The target is a leucine-rich repeat domain from Pentapetalae: MLKLRWTNLSGLVPLFLSQLTNLNFLDLSFNNLTGSITLELAKLTKLGALHLDRNKLIGTIPESFGAFIENDPDLYLSHNRLTGDIPKSLGYIKFTVIDFSRNQLTGDFSMFFWDK

The starting antibody Fv, numbered sequentially along each chain, is: VH: QVQLQQSDAELVKPGASVKISCKASGYTFKRKYIHWAKQKPEQGLEWIGYIDLDDGDTKYNEKFKGKATLTADKSSSTAYMQLNSLTSEDSAVYFCKRRYFDHWGQGTTLTVSS VL: DIQMTQSPASLSVSVGETVTITCRASENTDLLVAWYQQKQGKSPQLLVYATIILSDGVPSRFSGSGSGTQYSLKINSLQSEDFGSYYCQHVLGYPYTFGGGTRLEIK

Predicted complex (target, then binder):
Amino acid sequence: MLKLRWTNLSGLVPLFLSQLTNLNFLDLSFNNLTGSITLELAKLTKLGALHLDRNKLIGTIPESFGAFIENDPDLYLSHNRLTGDIPKSLGYIKFTVIDFSRNQLTGDFSMFFWDK
Amino acid sequence: QVQLQQSDAELVKPGASVKISCKASGYTFKRKYIHWAKQKPEQGLEWIGYIDLDDGDTKYNEKFKGKATLTADKSSSTAYMQLNSLTSEDSAVYFCKRRYFDHWGQGTTLTVSS
Amino acid sequence: DIQMTQSPASLSVSVGETVTITCRASENTDLLVAWYQQKQGKSPQLLVYATIILSDGVPSRFSGSGSGTQYSLKINSLQSEDFGSYYCQHVLGYPYTFGGGTRLEIK
Repeated sequence: MLKLRWTNLSGLVPLFLSQLTNLNFLDLSFNNLTGSITLELAKLTKLGALHLDRNKLIGTIPESFGAFIENDPDLYLSHNRLTGDIPKSLGYIKFTVIDFSRNQLTGDFSMFFWDK
Repeated sequence: QVQLQQSDAELVKPGASVKISCKASGYTFKRKYIHWAKQKPEQGLEWIGYIDLDDGDTKYNEKFKGKATLTADKSSSTAYMQLNSLTSEDSAVYFCKRRYFDHWGQGTTLTVSS
Repeated sequence: DIQMTQSPASLSVSVGETVTITCRASENTDLLVAWYQQKQGKSPQLLVYATIILSDGVPSRFSGSGSGTQYSLKINSLQSEDFGSYYCQHVLGYPYTFGGGTRLEIK
């Protein structure tokens, strides 16, 4: 696991983190991270949880997160500046926990509950 | 390391049924989906469907409904595909696989005698 | 159903050349496209998933790209071990259809 919350991290989500494919927990919350969420984080298919909440992240939620279908993390993206529609690919994942609150996202959250 | 071990090659007569197995071992992922694909000798891969080993949820390619039946045994982490009313068009190599990651099974060759 | 139209059906190329294989989806696949390599008599192996993500152990001379309905696999500086068949597949909703395949042959 890797916990770097409250460490004054700034700049982009570090791309090298996508190389740590055995991570089961990644927490970068409560920092000053900016820019878009890198598509390559979808390589971390063993995550139980991903915390990117409470940063200054922009852009969309990556469609590549649809790759989490077999080992879905609890996904915490709240309190950022994320925009655009929530990818349809996420609607096929049996998430236990998702939190996209306090962003500028659009789209229909009912897709996560369609087959319930 | 994840391994998908399939049952041995089958030679069967037209009209018969066959049941191909796929045993998953070393599987550490939260969801245990097993997908199946068909490949005829000239090539071309066709997706047949998948089964969730934990809850038995299935999805089928409409082309294979009635031809294929997917089942699972949770205790042995084994998926099964039964193919019914076999014809020469069913002669192919059948693979089990994960949706995206790491491994395909080694394939099971089915020969339906003409 | 989303159809995957793969081209070309075959290529004859020399070692060291750069190759691009394309798949066109009949509708948007939300980047949920995988690429596989299959050697004669072997199971297919994953090269790329989610359009751009290289599977572990895949050489960096392979790359994926695309969005919407247009997707590509590129092989820079082709090596002798790269000859074989290549397939795309979308995995957005079912059925998860494959492209028709591309045979890559030595010439």

All structures and binding effects here are computed, and none has been tested experimentally.

## Variant 1: VH 31, VL 53 and VL 92

This variant combines R to V at VH position 31, I to V at VL position 53 and L to I at VL position 92. Its interface is predicted to bind far worse than that of the incumbent, the best design so far.

VH R31 normally salt-bridges to target D72 and hydrogen-bonds with the backbone of E70 and K94. VL I53 touches target A42 and K43, and VL L92 touches target S89 and Y92. Valine cannot form that salt bridge, but the variant has no reliable modeled placement, so the cause is uncertain.

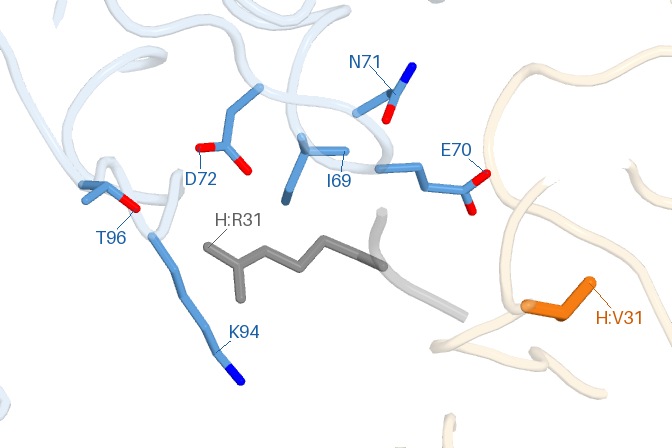
R to V at VH position 31, overlaid on the earlier pose near target E70, D72 and K94, with the old side chain gray, the new orange and the target blue. The close-ups each come from a single predicted structure, whose polar contacts are dashed; the discussion ignores those that don't recur across predictions.

## Variant 2: VH 31 and VL 93

With R to L at VH position 31 and G to I at VL position 93, the predicted association deteriorates sharply.

Leucine offers target D72 no polar partner, and isoleucine adds bulk where VL G93 only grazes target Y92. Either could matter, but this complex is also too uncertain to interpret.

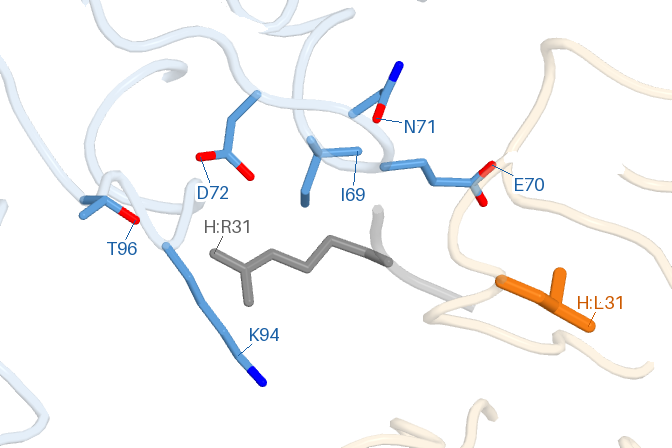
R to L at VH position 31, overlaid on the earlier pose near target E70, D72 and K94.

## Variant 3: VH 31, VH 98 and VL 32

Given R to E at VH position 31, R to P at VH position 98 and L to V at VL position 32, predicted binding drops steeply.

Glutamate puts a negative charge where arginine paired with target D72, and proline cannot keep VH R98's salt bridge to target E70. VL L32, which meets target G66 and S89, is shortened. Charge repulsion is plausible, though no dependable structure supports it.

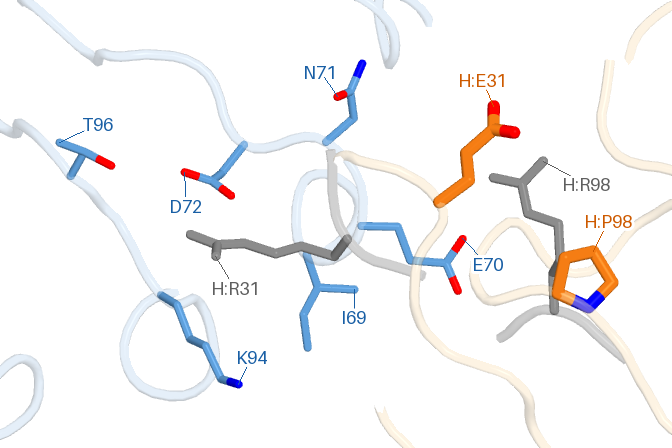
R to E at VH position 31 and R to P at VH position 98, overlaid on the earlier pose near target E70 and D72.

## Variant 4: VL 96

Y to F at VL position 96 yields a binder expected to grip less firmly than the incumbent.

Only a hydroxyl is removed. VL Y96 has no consistent target contact and the variant's placement is uncertain, so contacts do not explain the loss.

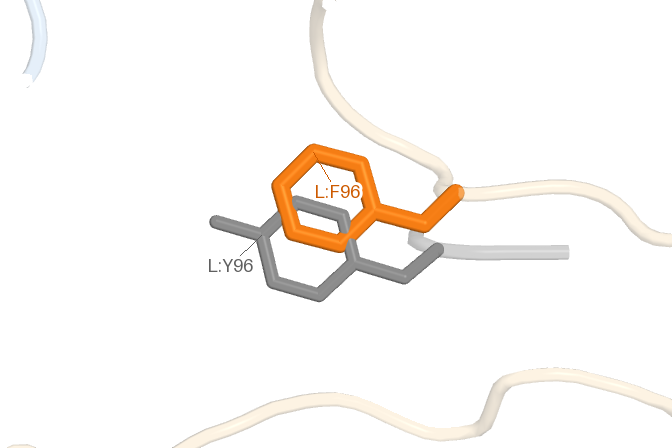
Y to F at VL position 96, with no target residue close enough to draw.

## Variant 5: VH 99 and VL 31

For the variant with R to L at VH position 99 and L to S at VL position 31, the interface is predicted to bind better. It becomes the incumbent.

VH L99 gives up arginine's contacts with target G66 and I69 but keeps the backbone hydrogen bond to E70. VL S31 hydrogen-bonds to target E63, which leucine merely touched, and a hydroxyl plausibly suits that carboxylate better. Elsewhere, VH Y33 reaches target K94, and VL Y94 replaces VL L92 against target Y92. Neither mutation can take sole credit.

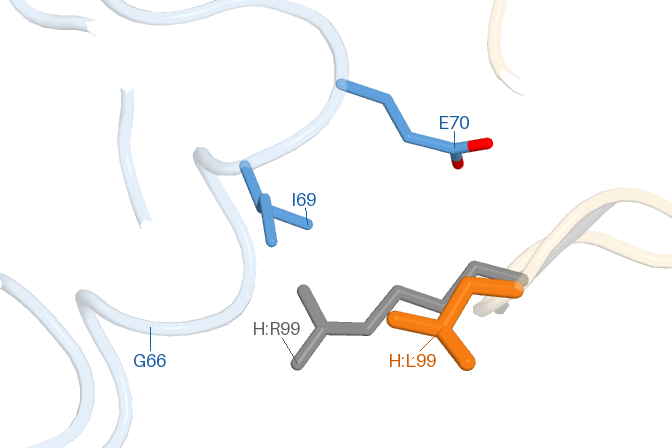
R to L at VH position 99, beside target G66, I69 and E70.

## Variant 6: VL 91

With V to T at VL position 91, the modeled association improves, and the mutation is carried forward.

Neither residue contacts the target consistently, and VL S31 even loses its hydrogen bond to target E63. Threonine is a polar near-match for valine's shape and may help the CDR-L3 loop settle, but the contacts offer no explanation.

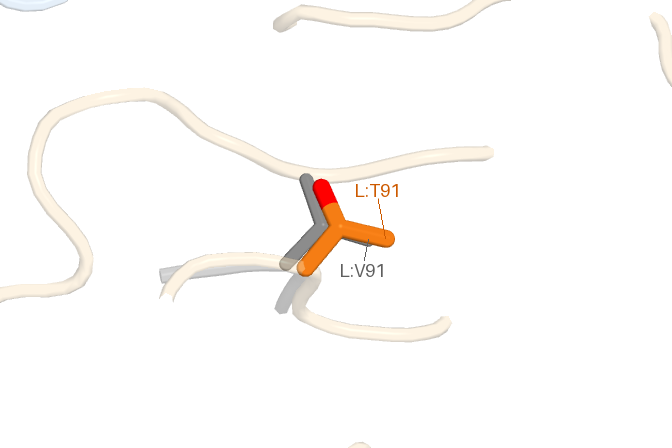
V to T at VL position 91, with no target residue close enough to draw.

## Variant 7: VL 96

Given Y to F at VL position 96 in this newer background, predicted binding drops.

Both rings just brush target I69, and VL L32 gains contact with target S64. Since removing the hydroxyl hurts in both backgrounds, it may support the antibody's own structure.

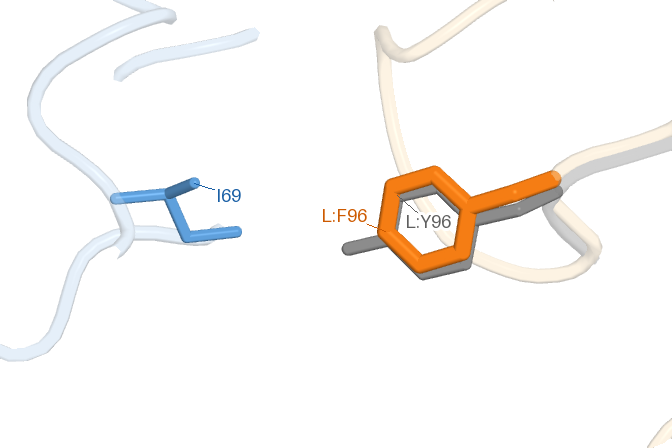
Y to F at VL position 96, beside target I69.

## Variant 8: VH 31 and VL 30

R to Y at VH position 31 and D to Y at VL position 30 yield a binder expected to grip less firmly.

VH Y31 keeps none of arginine's contacts, and VH K30 loses hydrogen bonds to target N71 and D72. VH Y33 now bonds to target D72, but the acidic VH D52 also sits close to it. VL Y30 removes a like-charge pairing with target E63 and rests against E63 and K88, yet forfeits aspartate's hydrogen bonds to the target backbone at K88 and S89. The lost polar contacts probably outweigh the gains.

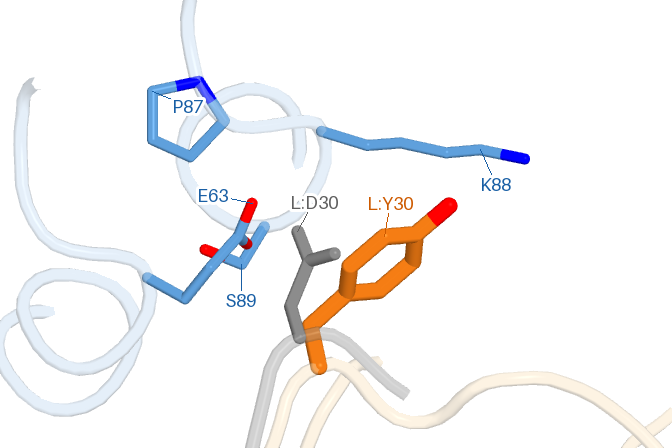
D to Y at VL position 30, beside target E63, K88 and S89.

## Variant 9: VH 31, VL 53 and VL 92

For the variant with R to H at VH position 31, I to L at VL position 53 and L to F at VL position 92, the interface is predicted to bind better. All three pass into the new incumbent.

VH H31 keeps arginine's hydrogen bonds to the target backbone at E70 and K94, and trades the D72 salt bridge for a hydrogen bond. A full positive charge therefore seems unnecessary. VL F92 retains target K88 and S89 and extends to Y92, a suitable aromatic partner. VL L53 keeps target K43 but lets go of A42, while VL D30 gains a hydrogen bond to target S89. The individual contributions cannot be separated.

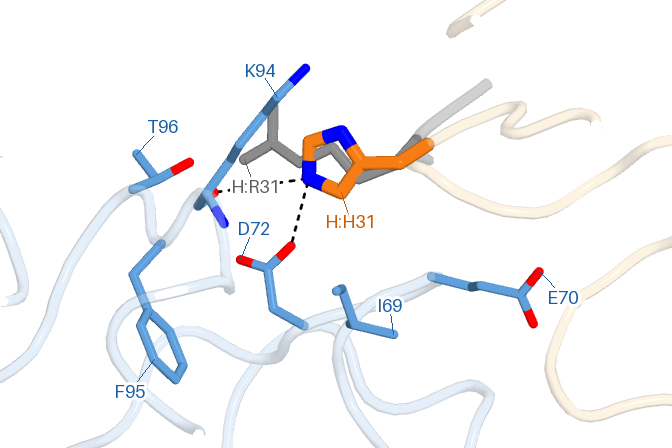
R to H at VH position 31, beside target E70, D72 and K94.

## Variant 10: VH 30 and VH 100

With K to N at VH position 30 and Y to G at VH position 100, the predicted association deteriorates.

VH K30 salt-bridges to target D72 and hydrogen-bonds to N71 and T96, whereas asparagine holds nothing steadily. VH G100 gains a backbone hydrogen bond to target E70 but has no ring to cover A67 and I69. VH K32 and Y33 take over at target D72, while VH F29 slips from target N71 and VH H31 from target E70. This rearrangement apparently fails to compensate.

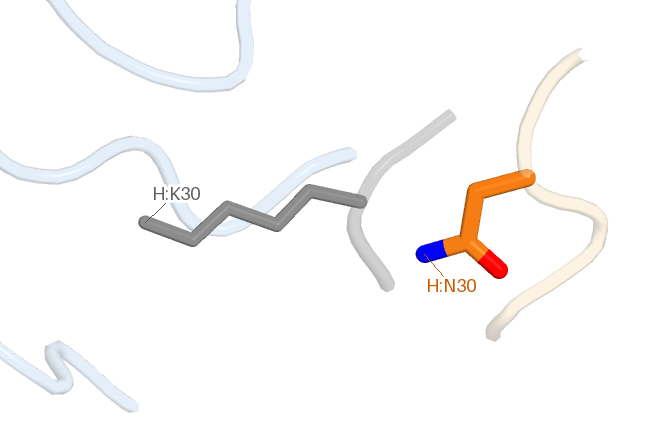
K to N at VH position 30, with the old binder overlaid on the new pose and no target residue close enough to draw.

## Variant 11: VH 52 and VL 52

Given D to E at VH position 52 and I to T at VL position 52, predicted binding stays about level, and the incumbent remains.

The longer VH E52 loses the salt bridge to target K94, and the smaller VL T52 only skims target L39. Both contacts appear dispensable, perhaps because other CDR-H2 aspartates also serve target K94.

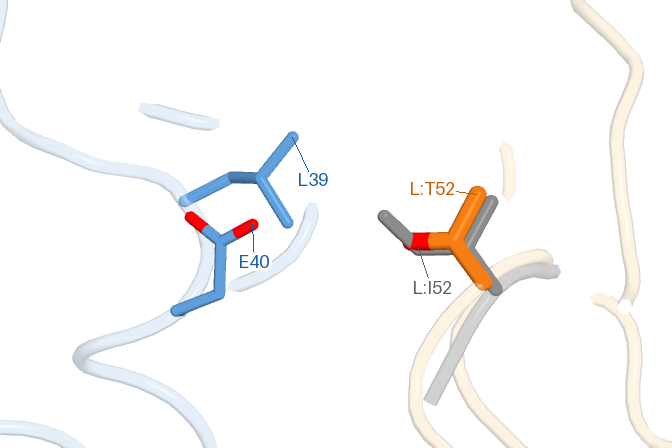
I to T at VL position 52, beside target L39 and E40.

## Variant 12: VH 99 and VL 92

L to G at VH position 99 and F to W at VL position 92 yield a binder expected to grip far less firmly.

Glycine may loosen the backbone that hydrogen-bonds to target E70, and tryptophan may be too large for the space by target K88, S89 and Y92. Without a trustworthy modeled complex, both remain guesses.

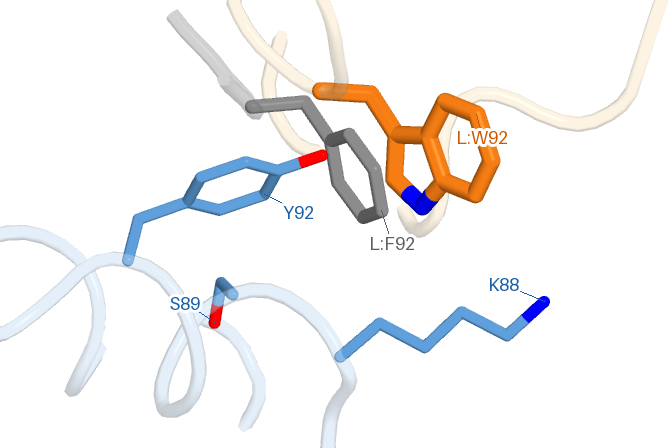
F to W at VL position 92, beside target K88, S89 and Y92.

## Variant 13: VL 93

For the variant with G to R at VL position 93, the interface is predicted to bind worse.

Arginine lies against target Y92, which glycine hardly reaches, but VL Y94 loses that same partner and VH Y33 loses target K94. New contacts from VL Y49 and A50 to target A67 and S64 suggest a shifted fit. As with isoleucine earlier, a large side chain may disturb this loop.

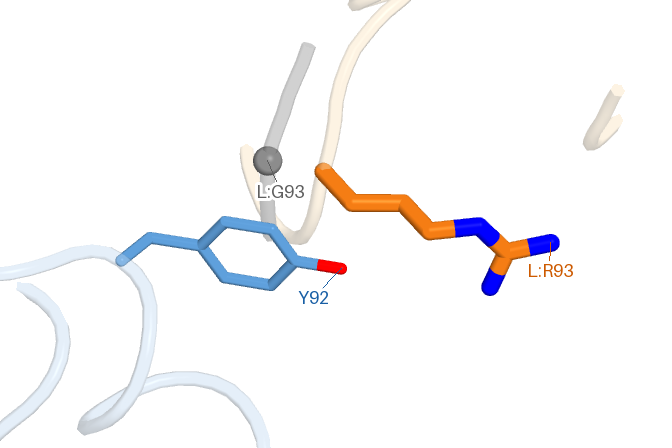
G to R at VL position 93, beside target Y92.

## Variant 14: VL 29

With T to V at VL position 29, the modeled association deteriorates.

Neither residue touches the target consistently, but neighboring VL D30 loses its hydrogen bonds to target K88 and S89. The threonine hydroxyl may hold CDR-L1 in the shape those bonds need.

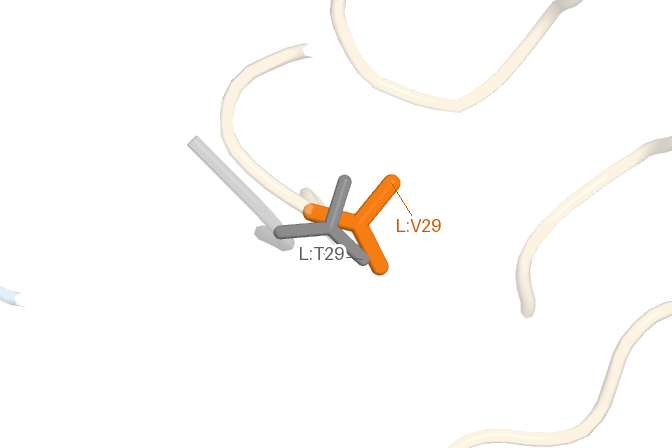
T to V at VL position 29, with no target residue close enough to draw.

## Variant 15: VH 98

Given R to P at VH position 98, predicted binding stays about level, and the incumbent is kept.

The salt bridge to target E70 disappears, possibly offset by new contacts from VH L99 to target E70, VL L32 to target A67 and VL L53 to target A42. This hints that proline alone was not behind variant 3's large drop, although the backgrounds differ.

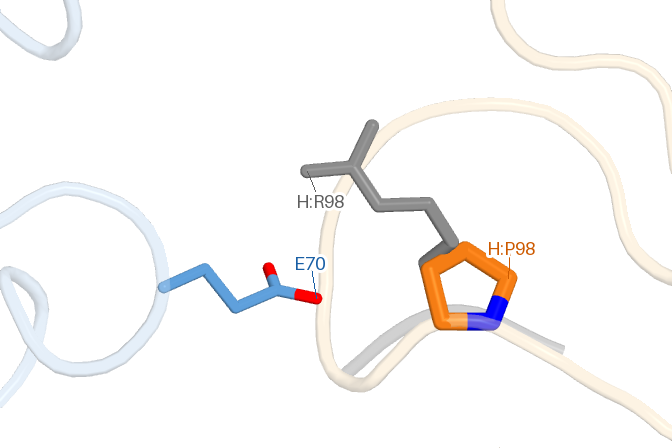
R to P at VH position 98, beside target E70.

## The final design and what the target wants

Variant 9 is the overall best, predicted to bind far better than the start and with a confidently modeled interface. It carries VH H31 and L99, and VL S31, L53, T91 and F92.

Its sequence is: VH: QVQLQQSDAELVKPGASVKISCKASGYTFKHKYIHWAKQKPEQGLEWIGYIDLDDGDTKYNEKFKGKATLTADKSSSTAYMQLNSLTSEDSAVYFCKRLYFDHWGQGTTLTVSS VL: DIQMTQSPASLSVSVGETVTITCRASENTDSLVAWYQQKQGKSPQLLVYATILLSDGVPSRFSGSGSGTQYSLKINSLQSEDFGSYYCQHTFGYPYTFGGGTRLEIK

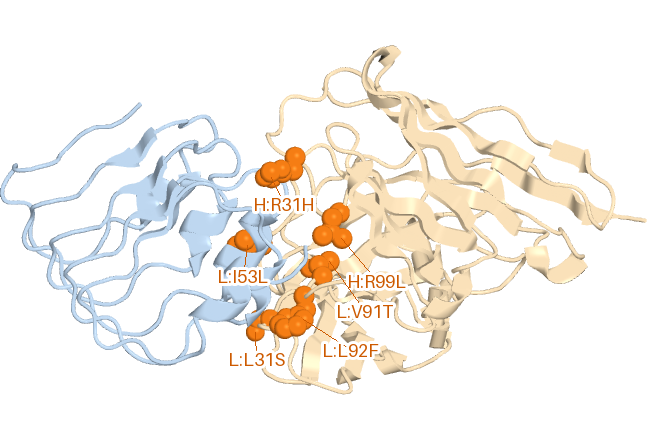
The final complex, with the target pale blue, the binder pale orange and side chains that differ from the start as orange spheres.

The predictions favor a polar CDR-H1 against target E70, N71, D72 and K94, with lysine at VH 30 and a hydrogen-bonding histidine or arginine at VH 31. Variants with valine, leucine, glutamate or tyrosine at VH 31 all fare worse, though always alongside other mutations. In CDR-H3, the favored arrangement has VH L99 bonding to target E70 through its backbone and VH Y100 covering target A67 and I69.

On VL, the models favor D30 hydrogen-bonding to target K88 and S89, and a medium-sized ring at position 92, beside Y94, against target Y92. They disfavor bulk at VL 93 and, less certainly, tryptophan at VL 92 or glycine at VH 99 and 100. The salt bridges from VH 52 and VH 98 look negotiable. The hydroxyls at VL 29, 91 and 96 do not: despite little or no target contact, each is predicted to bind better than its nonpolar counterpart.